# Designing a nanobody against a Comamonadaceae nuclear transport factor 2 family protein

Target sequence: MIAIDPGAADAVSAAAERLRLAMISPDATLDLLLSDALSYGHSDGKVEGKTDLVTHLLSGRYQFVTIDISDQSVALNDGVAVVRHTLEADTNDAGQPGHVKLKVLGIWQQEGEHWKMLARQAVRLPAP

Starting nanobody, numbered sequentially along the chain: EVQLVESGGGLVQAGGSLRLSCVASGIKFNLYAAAWYRQPPGNERDWVATIYKNSIDYADSVKGRFTVSRDNAKNTLYLQMNSLEPEDTATYYCWDAFFNIWGQGTLVTVSS

Predicted complex (target, then binder):
């Protein structure tokens, strides 16, 4: 993949950062950052669409207390961005404290002048 | 100004029913993403239910007894509470995710 527009990589990274914040403090910006065609894969293999994911984030069934991103890469191909990163998070899903460390693949698609997440898959990293 | 107002609370016997309403003013409250919470006396605010588009999620303690609905034409979110128990006694609040605002609350007291 070749980055055709350096500003596009920055725009994707900014959208990903906004999503990170909205996962910690869910609000209506989730609707603006996620494609209506979203396929969101959890580390246990469960897959959800946008409506169910947003509902569960707003309800606290999925609750991220912190999210730390490292080793992020962005690869562009026209209106599609492949984003990979390591995600480490303290969680409190349905009031149950937890911790996860994941490798994440995110596929972002340009919709007009905005980038939205189209697909995501996470896998757990082995304990050290 | 943007405001949410809950109503419909009151005193009810165990096993009874109440319907709460949350009306938004100063905005077109389209129930984009909305929720009900409750605060029992002397306790923290607990999540009750969330509605987002066609998806509804309920706390386990109320599932099967409470129903959330909305009427966009009336700019109103509803909470139908059936089979009420004394443990449901609380001040009930509605929340709008778009503006991140809360109503003032409506008190529900369920007596034995």

All structures and binding outcomes here come from computational prediction, not laboratory measurement.

## Candidate 1

Is changing the binder's lysine 53 to arginine, in CDR2, predicted to strengthen binding?

Result: Yes, and this becomes the working design. Lys53 sits near the target's like-charged Lys50. Arg53 does too, but it also forms salt bridges with target Asp31 and Asp36 and rests against Thr51. Its broad guanidinium group probably reaches carboxylates that lysine misses.

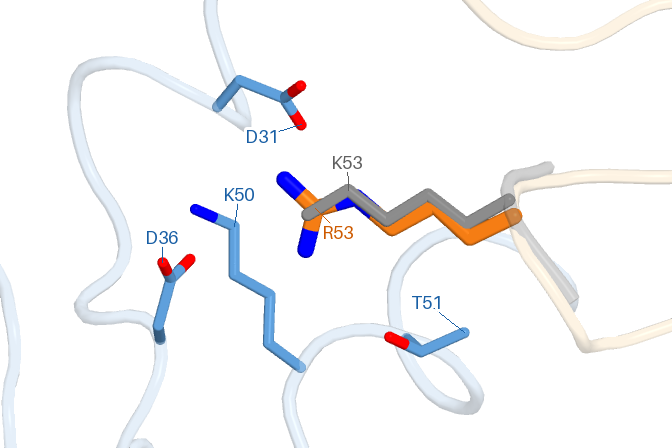
Lysine 53 (gray) to arginine (orange), with target residues Asp31, Asp36, Lys50 and Thr51 (blue). In every panel, a dashed line is a polar contact in that particular model; some don't hold up in repeat predictions, and the text doesn't count them.

## Candidate 2

Is predicted binding lost on changing the binder's asparagine 54 to aspartate?

Result: No, it is preserved, and the working design stays. Either CDR2 side chain only grazes target Thr51, so the added charge apparently has little to act on.

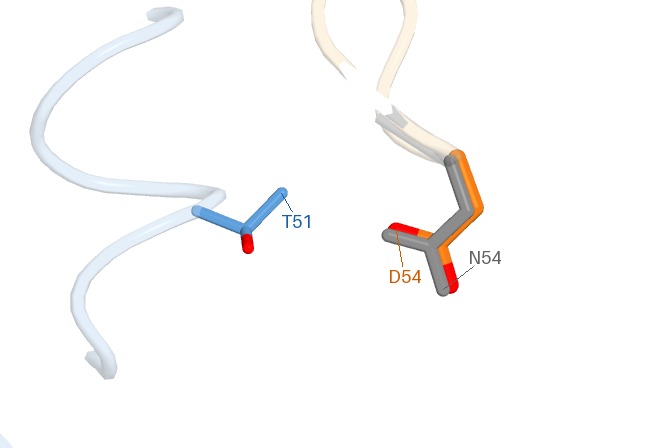
Asparagine 54 to aspartate, with target Thr51.

## Candidate 3

Is the variant with binder tyrosine 52 to phenylalanine predicted to be better, worse or tied?

Result: Far worse, so it is dropped. In CDR2, Tyr52 hydrogen-bonds to target Asp31 and lies against Thr51 and Val54. Phenylalanine keeps the packing and adds target Thr55, but has no hydroxyl for the hydrogen bond. Binder Tyr32 also loses its hold on target Asp27 and Ala28. Both losses may contribute.

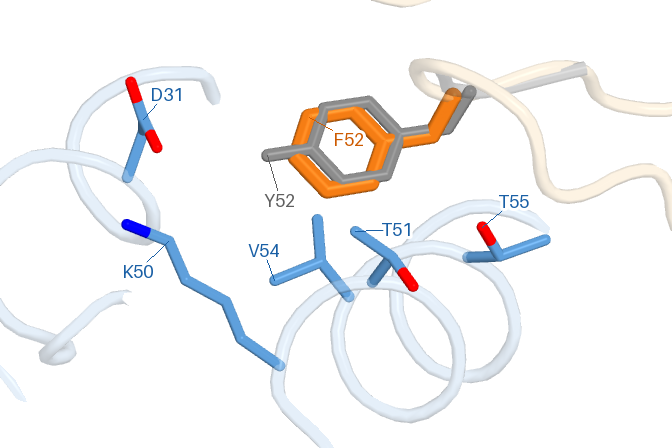
Tyrosine 52 to phenylalanine, with target Asp31, Lys50, Thr51, Val54 and Thr55.

## Candidate 4

Would changing the binder's tyrosine 32 to histidine, in CDR1, improve predicted binding?

Result: No, it is a lateral change and is not kept. Tyr32 hydrogen-bonds to the backbone of target Asp27 and also touches Ala28, Asp31 and Leu58, whereas histidine makes no lasting contact. Binder Tyr52 and Trp95 pick up contact with target Leu58, which may compensate.

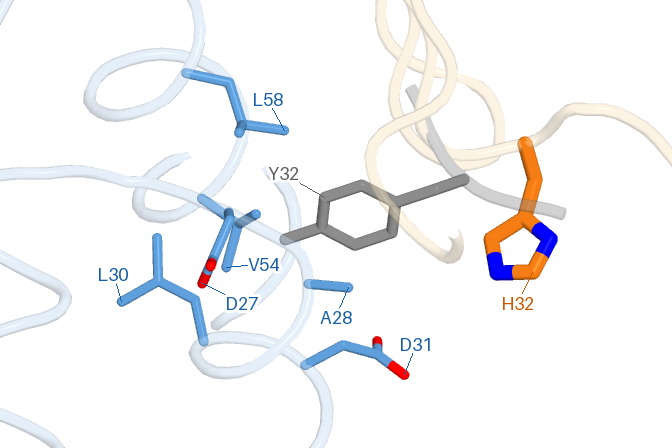
Tyrosine 32 to histidine, with target Asp27, Ala28, Asp31 and Leu58 among the residues shown.

## Candidate 5

Does predicted binding go up, go down or stay flat after changing binder serine 55 to proline?

Result: Down, so serine stays. This CDR2 serine hydrogen-bonds to Asp52 and Thr55 on a target helix. Proline has no hydroxyl and only brushes Asp52, and the salt bridge from binder Asp60 to target Arg61 also disappears. The missing polar contacts are a likely cause.

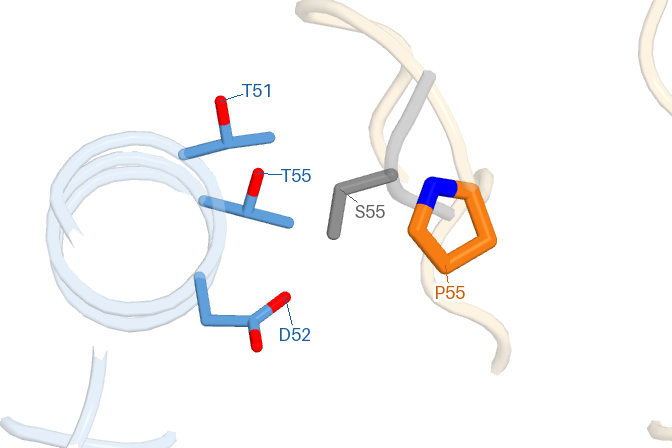
Serine 55 to proline, with target Thr51, Asp52 and Thr55.

## Candidate 6

Does the variant with binder aspartate 57 to arginine outperform the working design in predicted binding?

Result: No, it underperforms badly and is discarded. Asp57, in CDR2, forms a salt bridge with target Arg61, hydrogen-bonds to Ser59 and touches His56. With arginine, the complex cannot be modelled reliably. A larger, positive side chain facing Arg61 plausibly replaces attraction with repulsion.

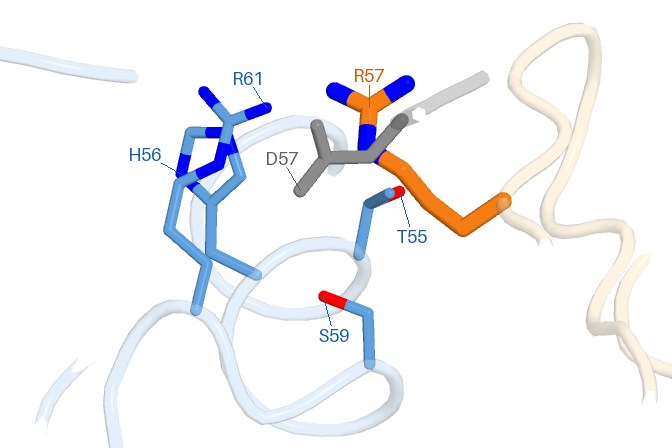
Aspartate 57 to arginine, with target Thr55, His56, Ser59 and Arg61.

## Candidate 7

Is changing the binder's serine 55 to threonine likely to strengthen binding?

Result: No, it is predicted to weaken it, and serine again stays. Threonine lies against the target's Thr51 and Thr55 but, like proline, loses the hydrogen bonds to target Asp52 and Thr55. It has a hydroxyl, so perhaps its extra methyl group keeps that hydroxyl from pointing the right way.

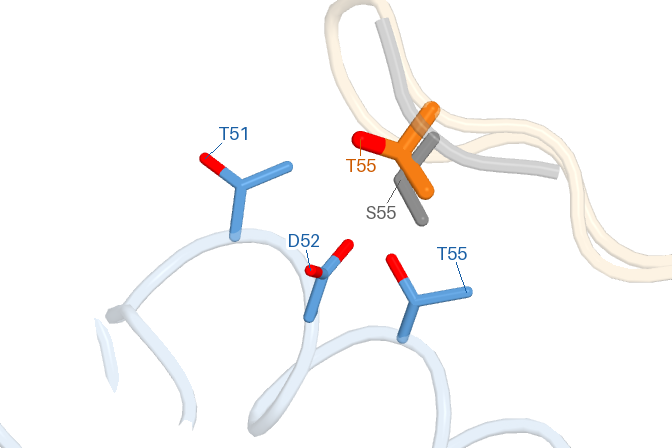
Serine 55 to threonine, with the target's Thr51, Asp52 and Thr55.

## Candidate 8

Is predicted binding lost on changing the binder's alanine 97 to tyrosine, in CDR3?

Result: No, it is gained, and the substitution joins Arg53 in the working design. Alanine makes no persistent target contact. Tyrosine reaches target Asp27, Ala28 and Leu58, and hydrogen-bonds to Asp31 and the Asp27 backbone. Binder Tyr32 gives up Asp27 and Ala28, while binder Thr50 and Tyr52 gain Leu58. A large ring with a polar tip seems to suit this partly hydrophobic, partly acidic patch.

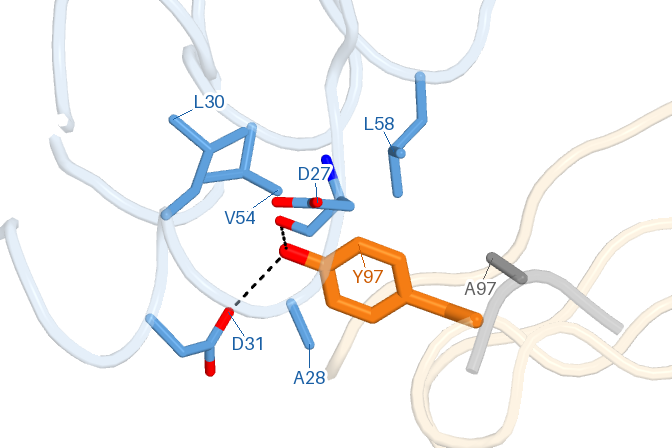
Alanine 97 to tyrosine, with target Asp27, Ala28, Leu30, Asp31, Val54 and Leu58.

## Candidate 9

Better, worse or tie: what is the prediction for binder threonine 50 to tyrosine?

Result: Much worse, and it is not kept. Thr50, in CDR2, sits against target Leu58. With tyrosine, no dependable binding arrangement emerges, possibly because the ring is too large for the space.

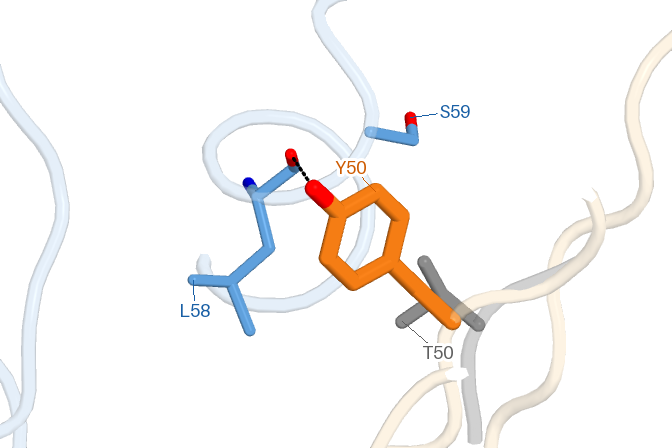
Threonine 50 to tyrosine, with target Leu58 and Ser59.

## Candidate 10

Would replacing the working design with its tyrosine 97 to glutamate variant improve predicted binding?

Result: No, it is a major setback, so Tyr97 remains. The model can no longer place the binder with confidence. Glutamate removes the ring that meets target Ala28 and Leu58, and would put negative charge near target Asp27 and Asp31. Since uncharged alanine is tolerated here, repulsion is the likelier explanation.

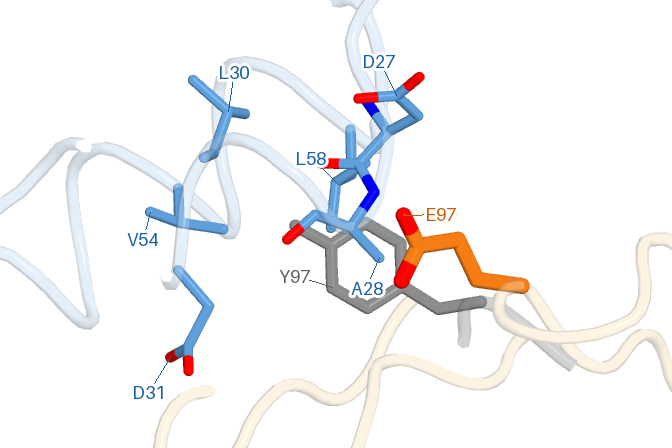
Tyrosine 97 to glutamate, with target Asp27, Ala28, Leu30, Asp31, Val54 and Leu58.

## Candidate 11

Up, down or flat: where does predicted binding go with binder asparagine 100 to lysine, in CDR3?

Result: Up, and Lys100 is carried forward with Arg53 and Tyr97. Asparagine has no stable target contact, whereas the longer, positive lysine forms a salt bridge with target Asp27, probably the source of the gain. Binder Tyr97 also rearranges, trading its hydrogen bonds to target Asp27 and Asp31 for ones to the backbones of Ala28 and Leu58.

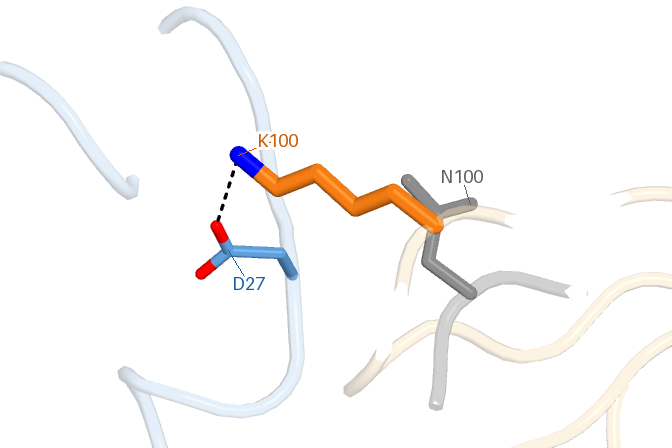
Asparagine 100 to lysine, with target Asp27.

## Candidate 12

Does the variant with binder asparagine 54 to threonine outperform the working design in predicted binding?

Result: No, they perform alike, and asparagine stays. Threonine, like asparagine and aspartate, only skims target Thr51, which suggests a tolerant position at the edge of the interface.

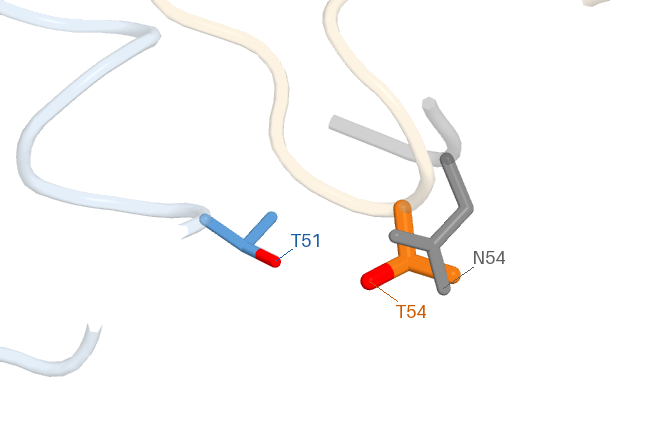
Asparagine 54 to threonine, with target Thr51.

## Candidate 13

Is changing the binder's tyrosine 58 to proline, in CDR2, expected to strengthen binding?

Result: No, it is probably neutral and is not adopted. Both residues hydrogen-bond to target Arg61 through their backbone, which may be why the side chain matters so little.

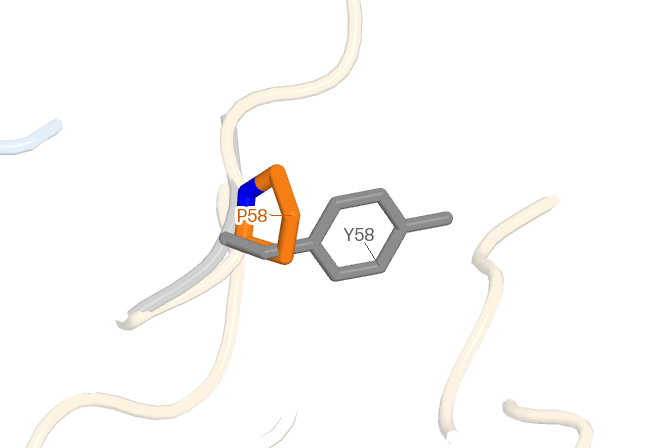
Tyrosine 58 to proline, with no target residue near enough to draw.

## Candidate 14

Is predicted binding lost on changing the binder's isoleucine 56 to threonine?

Result: No, it holds steady, and the working design is unchanged. Either CDR2 residue makes only glancing contact with target Thr55. Elsewhere, binder Tyr32 regains target Asp27 and Ala28 while binder Thr50, Tyr52 and Tyr97 each give up some contact, shifts that may cancel out.

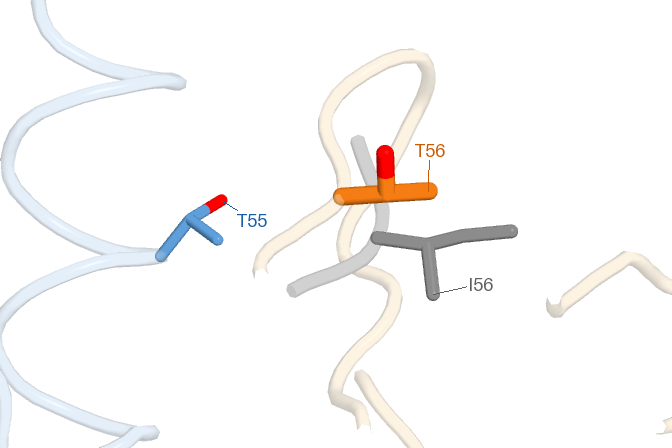
Isoleucine 56 to threonine, with target Thr55.

## Candidate 15

Is the variant with binder alanine 34 to methionine predicted to be better, worse or tied?

Result: Tied, so alanine stays. Neither residue at this CDR1 position is in steady contact with the target, so the added bulk apparently contributes nothing to the interface.

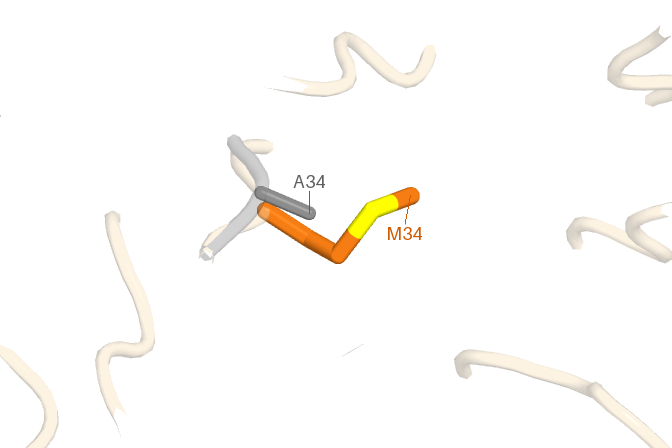
Alanine 34 to methionine, with no target residue close enough to show.

## Candidate 16

Would changing the binder's tyrosine 52 to histidine improve predicted binding?

Result: No, it is a large setback, and tyrosine is retained. Histidine keeps the hydrogen bond to target Asp31 and the packing against Asp31, Thr51, Val54, Thr55 and Leu58. It even adds hydrogen bonds to Thr55 and the Thr51 backbone. These contacts do not explain the decline. Taken with phenylalanine, the result suggests that the position needs tyrosine's full-sized ring and hydroxyl together.

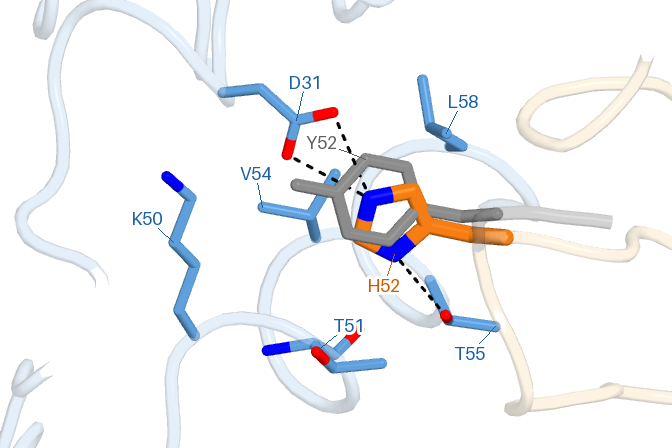
Tyrosine 52 to histidine, with target Asp31, Lys50, Thr51, Val54, Thr55 and Leu58.

## Candidate 17

Does predicted binding rise, fall or stay flat with binder lysine 28 to glycine, in CDR1?

Result: Flat, and the substitution is not kept. Neither residue engages the target consistently, so removing the side chain appears to cost nothing.

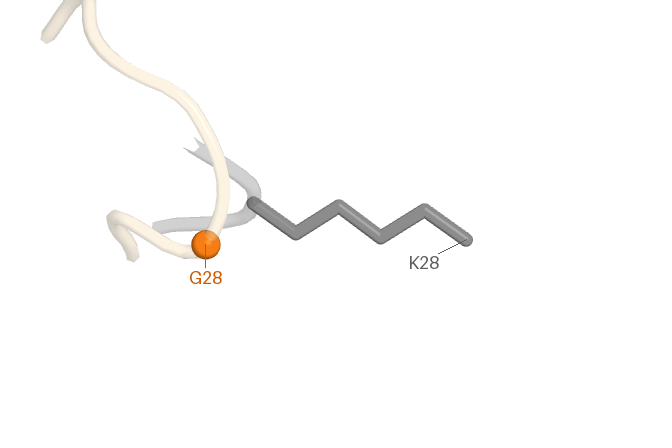
Lysine 28 to glycine, with no target residue within drawing range.

## What the predictions favor

The best design overall is candidate 11, which combines lysine 53 to arginine, alanine 97 to tyrosine and asparagine 100 to lysine. It is predicted to bind far better than the starting nanobody, and its interface is modelled with confidence.

Final sequence: EVQLVESGGGLVQAGGSLRLSCVASGIKFNLYAAAWYRQPPGNERDWVATIYRNSIDYADSVKGRFTVSRDNAKNTLYLQMNSLEPEDTATYYCWDYFFKIWGQGTLVTVSS

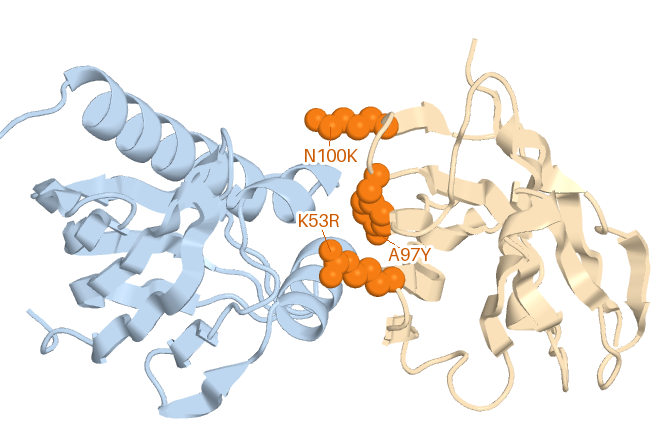
The final complex, with the target in pale blue, the binder in pale orange and the substituted side chains as orange spheres.

CDR2 and CDR3 carry most of the interface, and the predictions favor matching the target's charges. Its acidic residues call for long, positive side chains: binder Arg53 for Asp31 and Asp36, and binder Lys100 for Asp27. Its Arg61 calls for negative charge, supplied by binder Asp57 and framework Asp60.

Around target Leu58, tyrosine is favored at binder positions 52 and 97. Smaller residues suit the neighboring sites: threonine at binder position 50, by target Leu58 and Ser59, and serine at binder position 55, hydrogen-bonding to target Thr55. Binder positions 28, 32, 34, 54, 56 and 58 tolerate the substitutions tried, without gain.

The predictions argue against positive charge at binder position 57, negative charge at 97, a bulky ring at 50, proline or threonine at 55, and even close relatives of tyrosine at 52.